Side-chain replacements in a minibinder against a RelE/ParE family toxin

A helix-borne glutamate marked the binding site on the target, a RelE/ParE family toxin from a type II toxin-antitoxin system of Bacillota. It accepted hydrogen bonds from the backbone of a 74-residue minibinder, just where the binder's first helix began. All structures and outcomes described here were computed, by predicting each complex and assessing its interface, and none was measured.

Target sequence: MYNILFYEDEEGNRPVESFINQLDVAALNNKNARVQLEQIIYCLNRLEDKGTRAGEKFTKRISGEIWELRPGNNRILFFGWNGNHFVLLHHFAKTTQKTPPREIVIARRRMDNWLARNGRSD

Starting design: DDDDDEPVPLSHYLWILTLARHAMARFAAAHPGELDSPRGRELRAILEFLERNRGERRLSRRRRERYKAILAEQ

This is the structural model for those sequences.
């Protein structure tokens, strides 16, 4: 079992959590939002159960320590921390087959910020 | 742990929260003006608990199963 954490910046903002919460509220009256939320919950469950061994449908290594969770047409970039944790760094909507470099830059900057503030023990 | 001491996985917490919001929305639509009925108070209590505990996600397996049963009654 892996534990999933949300990246939080120095001001307390949690961008991925905020996106999921907005989607959860929208799901009450929007079927497309409900489908997206269900896909995210399912992929999070697979990540919690199998980690990055969940298969190419669910996870893909993108660059260095950065991985990509693949719920439908949404993408969530994450990294492994402290052996049994994953930190969700950045969300974007899929528009191309390759992850745009700008999304990777955001995720790496957030990963570096997380590690500077929270340390690394593995 | 199975009962009390460990946080519930994020996916499990989000699922229960989604069920609770859906159940409350359906109840309010089907029974306007009955939010203070026994059923309305029960749904509100579940939602309030889940919202207050969102940060730590502490939800025992027993409470999770109880909530799922209550929410399925709709």
């Amino acid at each position: 079992m892996y534990n999933i954490l949300f990246y939080e910046d120095e001001e307390g903002n949690r961008p991925v959590e905020s996106f999921i919460n907005q989607l959860d509220v929208a799901a009450l009256n929007n079927k497309n939002a409900r489908v997206q939320l269900e896909q995210i919950i399912y992929c999070l469950n697979r990540l919690e159960d199998k980690g990055t061994r969940a298969g190419e449908k669910f996870t893909k290594r993108i660059s260095g320590e950065i991985w990509e969770l693949r719920p439908g047409n949404n993408r969530i970039l994450f990294f492994g921390w402290n052996g049994n944790h994953f930190v969700l760094l950045h969300h974007f909507a899929k528009t191309t087959q390759k992850t745009p470099p700008r999304e990777i830059v955001i995720a790496r900057r957030r990963m570096d910020n997380w590690l500077a503030r929270n340390g690394r023990s593995d | 742990d199975d009962d009390d001491d460990e946080p519930v996985p994020l996916s499990h917490y989000l699922w229960i929260l989604t069920l609770a919001r859906h159940a409350m929305a359906r109840f309010a639509a089907a029974h306007p003006g009955e939010l203070d009925s026994p059923r309305g108070r029960e749904l509100r209590a579940i939602l309030e608990f889940l919202e207050r505990n969102r940060g730590e996600r502490r939800l025992s397996r027993r409470r999770r199963e109880r909530y799922k049963a209550i929410l399925a009654e709709q």

That glutamate, E48, met binder L10 and S11. Further along helix 1, binder L14, T18, R21 and H22 also faced the toxin, while binder R54 hydrogen-bonded to target N21 and binder R57 to the backbone of target I4. Each mutant was made from, and compared with, the current lead, initially the starting design.

Mutant 1. With P9E and L10A together, the binder was predicted to bind far more weakly. Its loop residue P9 had rested on target M1, and L10, at the start of helix 1, had nestled against target I4, F6 and L44. The mutant could not be placed reliably. Alanine would leave much of that hydrophobic patch uncovered, a plausible cause, although the two replacements were not separated.

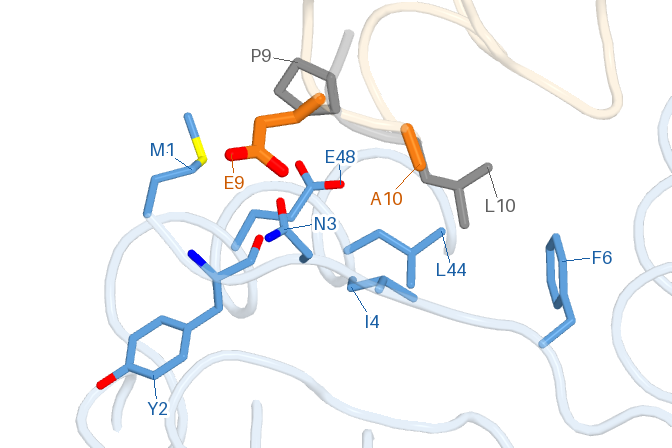
L10A and P9E, laid onto the earlier design's pose near target M1, I4, F6, L44 and E48, with old side chains gray, new ones orange and target residues blue. Here and below, any dashes link polar atoms that lie close in one sampled model; only those that persist from model to model count as bonds in the text.

Mutant 2. S11Q, in the first turn of helix 1, was predicted to bind far worse. The serine had fitted against target I41, L44 and N45 and hydrogen-bonded to E48 through both side chain and backbone. No dependable complex emerged with glutamine, which can also form hydrogen bonds but was probably too long for the space.

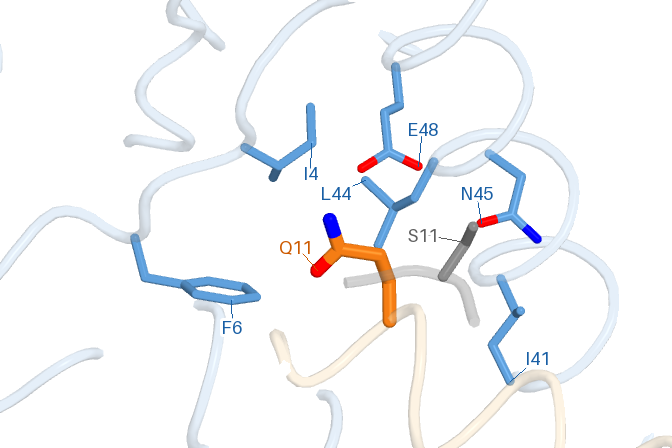
Binder S11Q beside target I41, L44, N45 and E48.

Mutant 3. The replacement S11K gave much weaker predicted binding. Lysine could in principle pair with target E48, the serine's hydrogen-bonding partner, yet the binder's position became uncertain. Complementary charge apparently could not make up for the loss of a compact side chain.

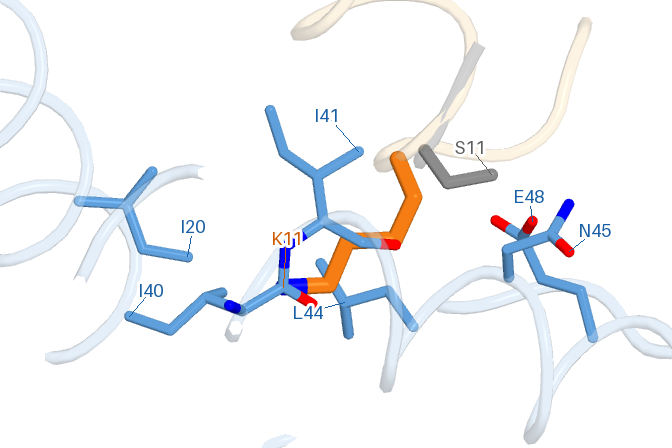
S11K, laid onto the earlier design's pose, with target I41, L44, N45 and E48.

Mutant 4. R21K in helix 1 and R54E in helix 2 were together predicted to bind worse. Binder K21 kept the salt bridge to target D24 but lost the arginine's contact with L28. Binder E54 only grazed target N21, to which R54 had hydrogen-bonded, and the binder shifted on the toxin. A carboxylate may have been unwelcome near target E17 and D24, but either replacement could have contributed.

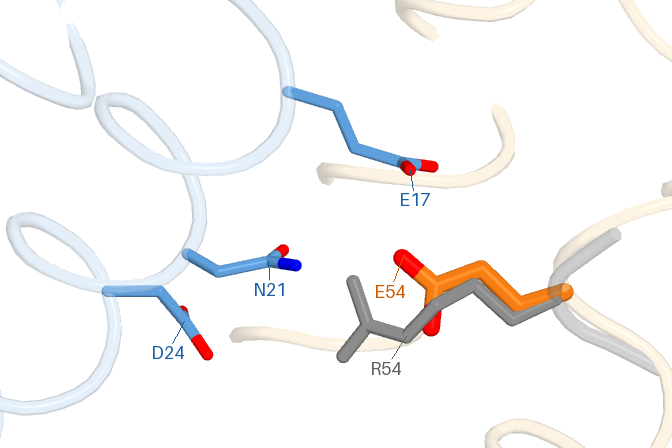
Binder R54E near target E17, N21 and D24.

Mutant 5. T18S, in the middle of helix 1, was predicted to bind more tightly and became the current lead. Serine retained the threonine's hydrogen bond to target D24 and added one to R34. Elsewhere, binder R21 gained a hydrogen bond to target N21, binder A25 met target L28, and binder R54 formed a salt bridge with target E17. Removing the methyl group while keeping the hydroxyl may have let the helix settle more closely.

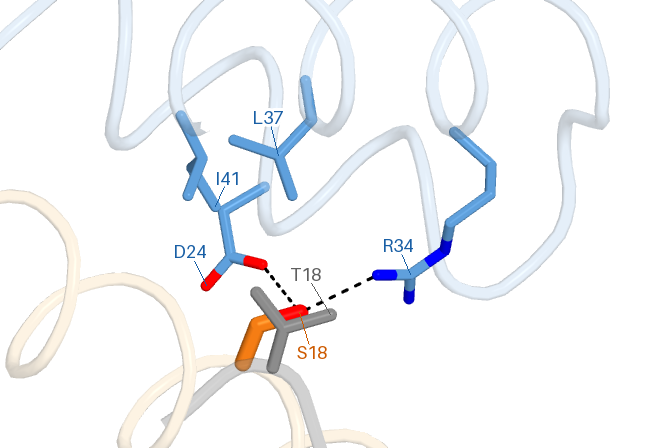
Binder T18S among target D24, R34, L37 and I41.

Mutant 6. A25S, further along helix 1, left predicted binding about the same and was not kept. Serine lay against target L28 as alanine had, and binder R21 picked up a contact with target V25. The added hydroxyl found no partner on the toxin, so either small residue seemed adequate.

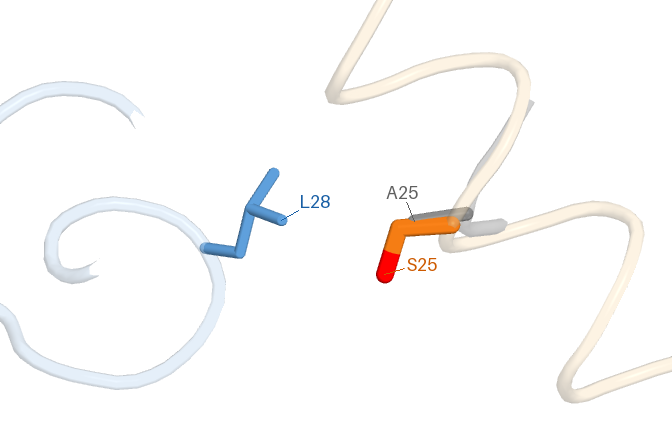
Binder A25S next to target L28.

Mutant 7. The R21Y mutant was predicted to bind far more weakly. Arginine had hydrogen-bonded to target N21 and lain along D24, forming a salt bridge with it. With tyrosine, no trustworthy arrangement was found. A rigid, neutral ring presumably could not stand in for a flexible cation at this polar spot.

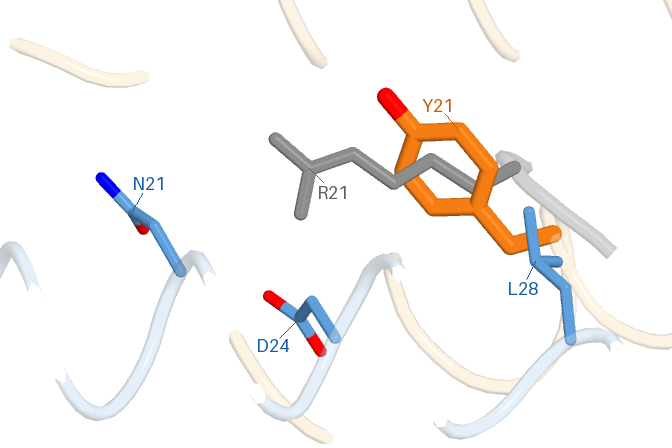
Binder R21Y with target N21, D24 and L28.

Mutant 8. L14I, in helix 1, was predicted to bind about as well as the current lead, which stayed in place. Both isomers contacted target I20 and I41, suggesting that this hydrophobic surface tolerated different branching in an aliphatic side chain of the same size.

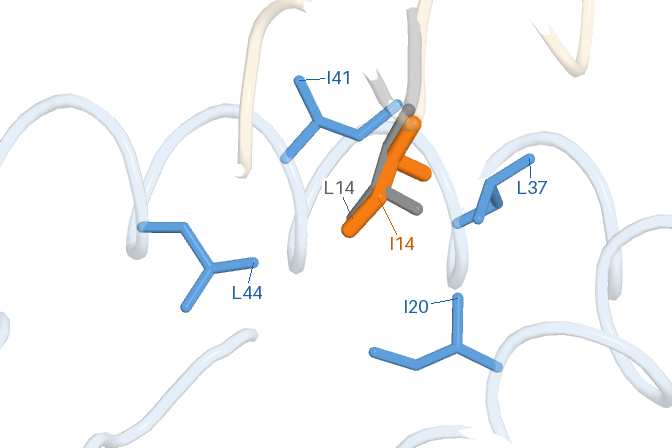
Binder L14I facing target I20, L37, I41 and L44.

Mutant 9. With R21F, the design was predicted to bind worse. Phenylalanine still touched target D24 but offered neither the salt bridge to it nor the hydrogen bond to N21. Binder S11 also lost contact with target I41, and binder S18 its hydrogen bond to target R34. As with tyrosine, aromatic bulk appeared to be a poor substitute for arginine's polar interactions.

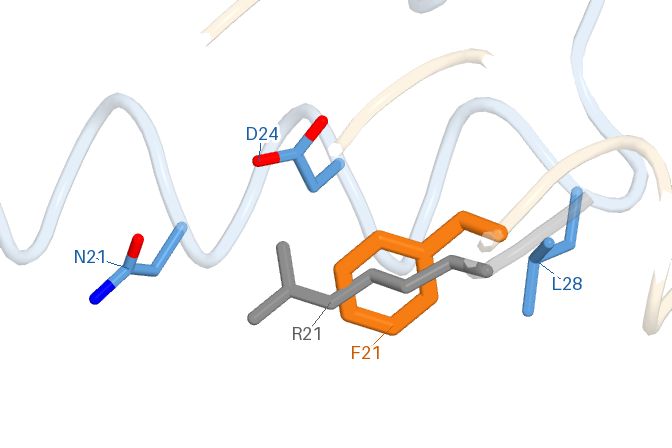
Binder R21F with target N21, D24 and L28.

Mutant 10. L14R was predicted to bind more weakly. The arginine preserved leucine's contacts with target I20 and I41, adding a hydrogen bond to N21 and a salt bridge to D24. However, hydrogen bonds from binder S18, R21 and R57 to target D24, N21 and the I4 backbone, respectively, disappeared. The new side chain may have competed for partners that were already well served.

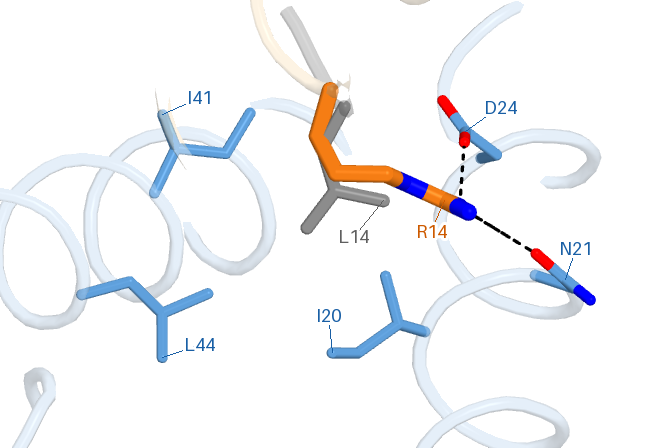
Binder L14R among target I20, N21, D24 and I41.

Mutant 11. For S11P, predicted binding was far worse. In the current lead, the serine hydrogen-bonded to target N45 and E48, and its backbone also bonded to E48. Proline has neither a hydroxyl nor a backbone amide hydrogen to donate, which may explain why the mutant found no convincing position on the toxin.

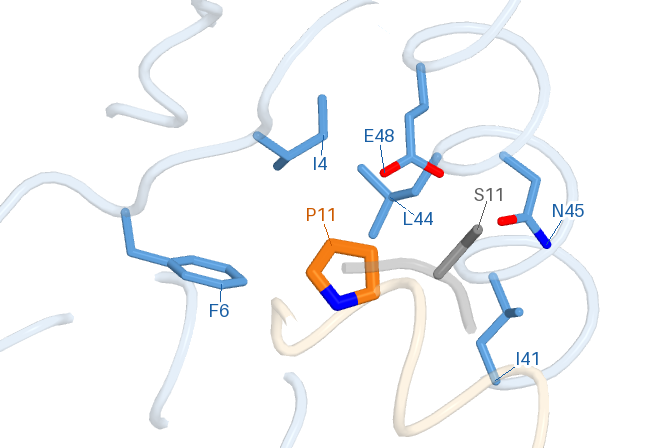
Binder S11P beside target I41, L44, N45 and E48.

Mutant 12. R54Q made no appreciable difference to predicted binding and was not carried forward. Glutamine kept the hydrogen bond to target N21 but gave up the salt bridge to E17, while binder R21 lost its own hydrogen bond to target N21. Positive charge at binder position 54 therefore seemed dispensable.

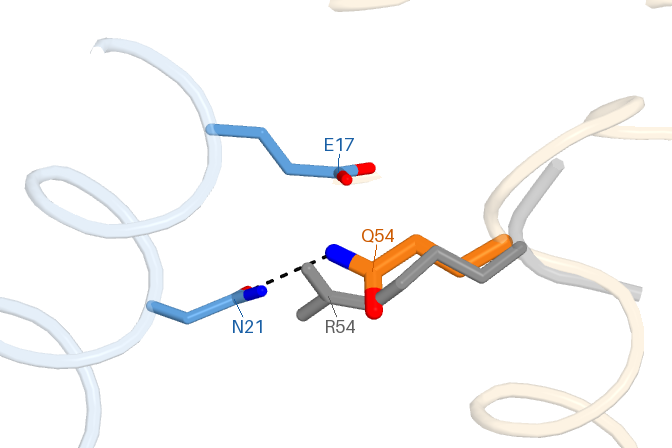
Binder R54Q near target E17 and N21.

Mutant 13. The S11N mutant was predicted to bind much more weakly. Serine's close fit against target I41, L44, N45 and E48 gave way to an unresolved binding mode. Asparagine is polar and only modestly larger, so this result, alongside those for glutamine and lysine, suggested very little spare room.

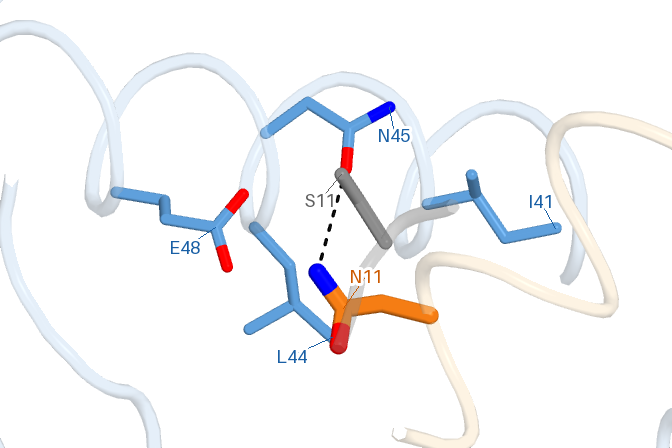
Binder S11N beside target I41, L44, N45 and E48.

Mutant 14. With P7L, in the loop preceding helix 1, the binder was predicted to bind better, and this mutant became the current lead. Proline had made no lasting contact with the toxin, whereas leucine lay against target N3 on a strand. Binder A25 lost its contact with target L28. The longer side chain, perhaps helped by a freer backbone, appeared to extend the edge of the interface.

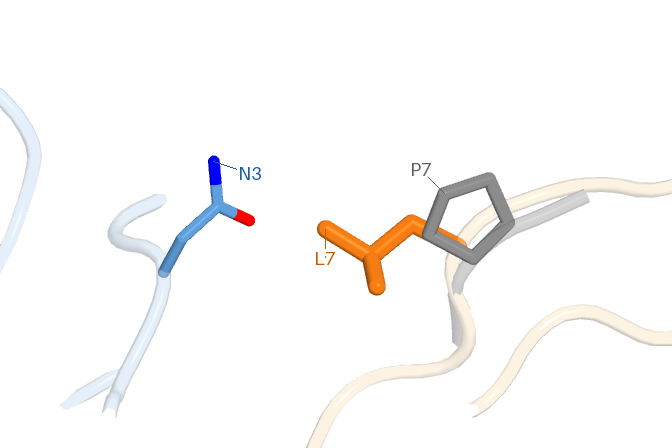
Binder P7L next to target N3.

Mutant 15. D2P and H22R together were predicted to bind more tightly, and both passed into the current lead. Binder position 2, in the N-terminal loop, made no persistent target contact before or after. In helix 1, R22 touched target L28 as histidine had, but a hydrogen bond to target R34 gave way to a close approach of like charges. Binder A25 regained target L28. These contacts did not readily explain the gain, and neither replacement could be credited alone.

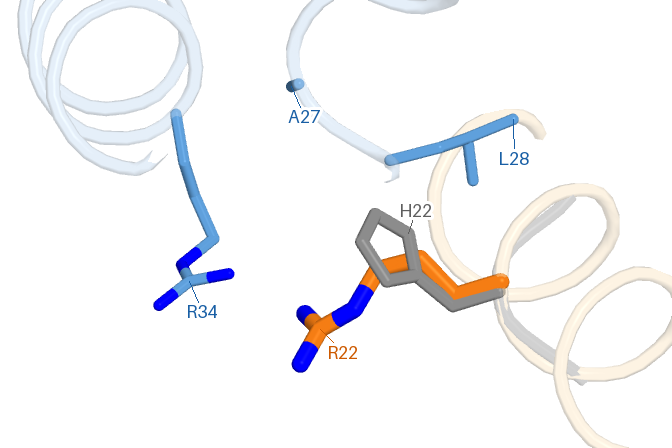
Binder H22R with target A27, L28 and R34.

Mutant 16. The combination of P38E and N53E, both in helix 2, was predicted to bind worse. Neither position consistently engaged the toxin in either design. Nevertheless, binder L10 lost contact with target L44, and binder R54 lost its hydrogen bond to target N21 and approached the like-charged target R14. The effect was presumably indirect and could not be assigned to one replacement.

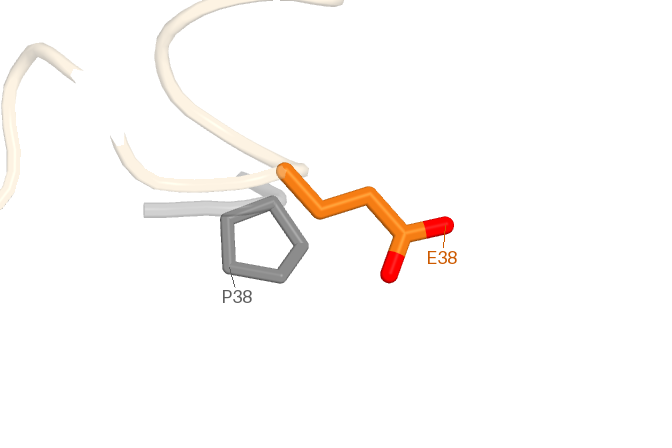
Binder P38E, with no target residue close enough to be drawn.

Mutant 17. L14Y led to far weaker predicted binding. Tyrosine kept leucine's contact with target I20 but left I41, reaching F6 and hydrogen-bonding to E17 instead. Binder H12 gained a hydrogen bond to target N45, while binder L10 parted from target L44. The large ring probably disturbed the hydrophobic fit by more than the new polar contacts could repay.

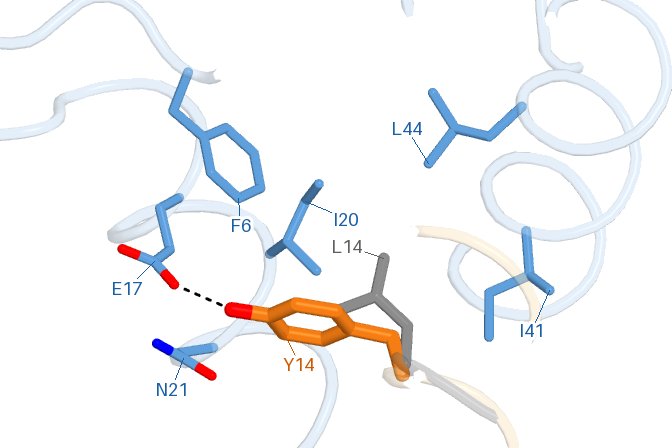
Binder L14Y among target F6, E17, I20, I41 and L44.

Mutant 18. Carrying P9K in the loop and L17K in helix 1, the binder was predicted to bind more weakly. Where proline had only brushed target E48, K9 contacted target M1 and E48, hydrogen-bonded to N45 and formed a salt bridge with D49. Binder position 17 remained marginal to the interface. Binder R21 gained contact with target L28, but binder R54 lost its hydrogen bond to target N21 and neared the positive target R14. That disturbance may have offset the gains, though the responsible replacement remained unclear.

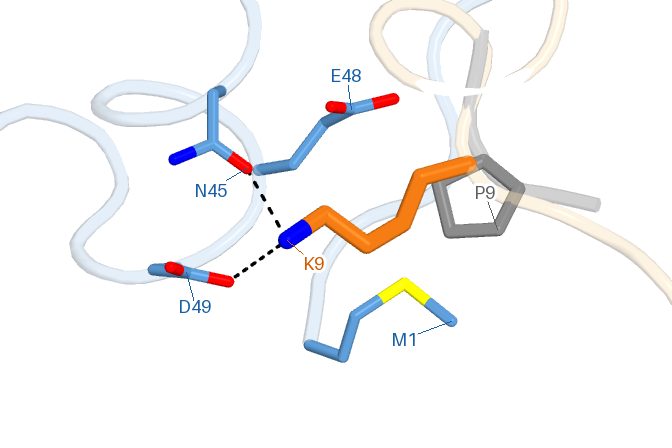
Binder P9K near target M1, N45, E48 and D49.

Mutant 19. G55S, in helix 2, was predicted to bind about equally well and was not adopted. Serine hydrogen-bonded to target R14, a loop residue that glycine had scarcely reached. Such a peripheral bond may have been worth little more than the bonds to water it displaced.

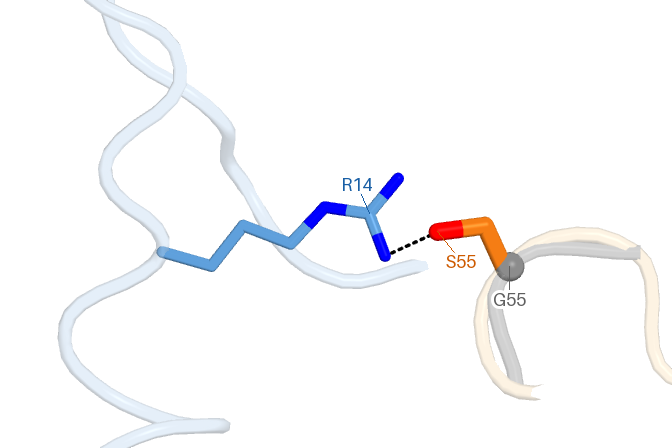
Binder G55S next to target R14.

The best design overall was mutant 15, which carried D2P, P7L, T18S and H22R. It was predicted to bind far more tightly than the starting design, and its interface was modelled with confidence.

Final design: DPDDDELVPLSHYLWILSLARRAMARFAAAHPGELDSPRGRELRAILEFLERNRGERRLSRRRRERYKAILAEQ

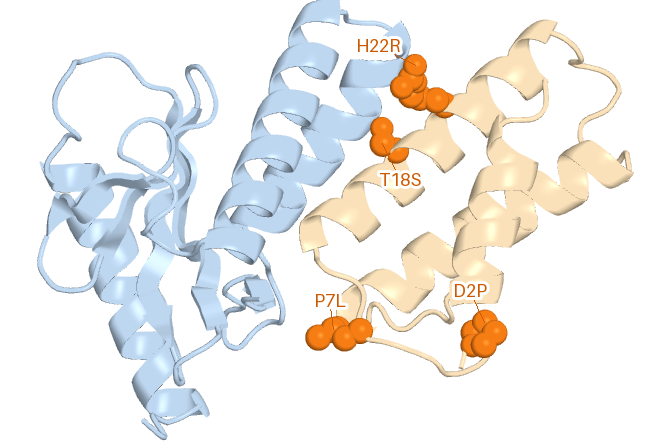
The whole final complex, with the target pale blue, the binder pale orange and the side chains that differ from the start as orange spheres.

The predictions favored a binder whose first helix carried most of the interface, with the backbone of its first turn bonded to target E48. Binder position 11 called for serine, as glutamine, lysine, asparagine and proline were all strongly disfavored. Nearby, the preference was for medium-sized aliphatic side chains: leucine or isoleucine at binder position 14 against target I20 and I41, and probably leucine at position 10 over target I4, F6 and L44. Leucine at binder position 7 usefully extended the contact to target N3.

Around target D24 and N21, the predictions favored serine over threonine at binder position 18 and arginine at 21, with either arginine or glutamine at 54. Alanine or serine served at binder position 25 against target L28, and arginine at 22 was supported only together with D2P. The changes to avoid were extra bulk or proline at binder position 11, tyrosine or arginine at 14, and aromatic rings at 21. New hydrogen bonds and salt bridges did not by themselves ensure tighter predicted binding, particularly when established contacts were lost in exchange.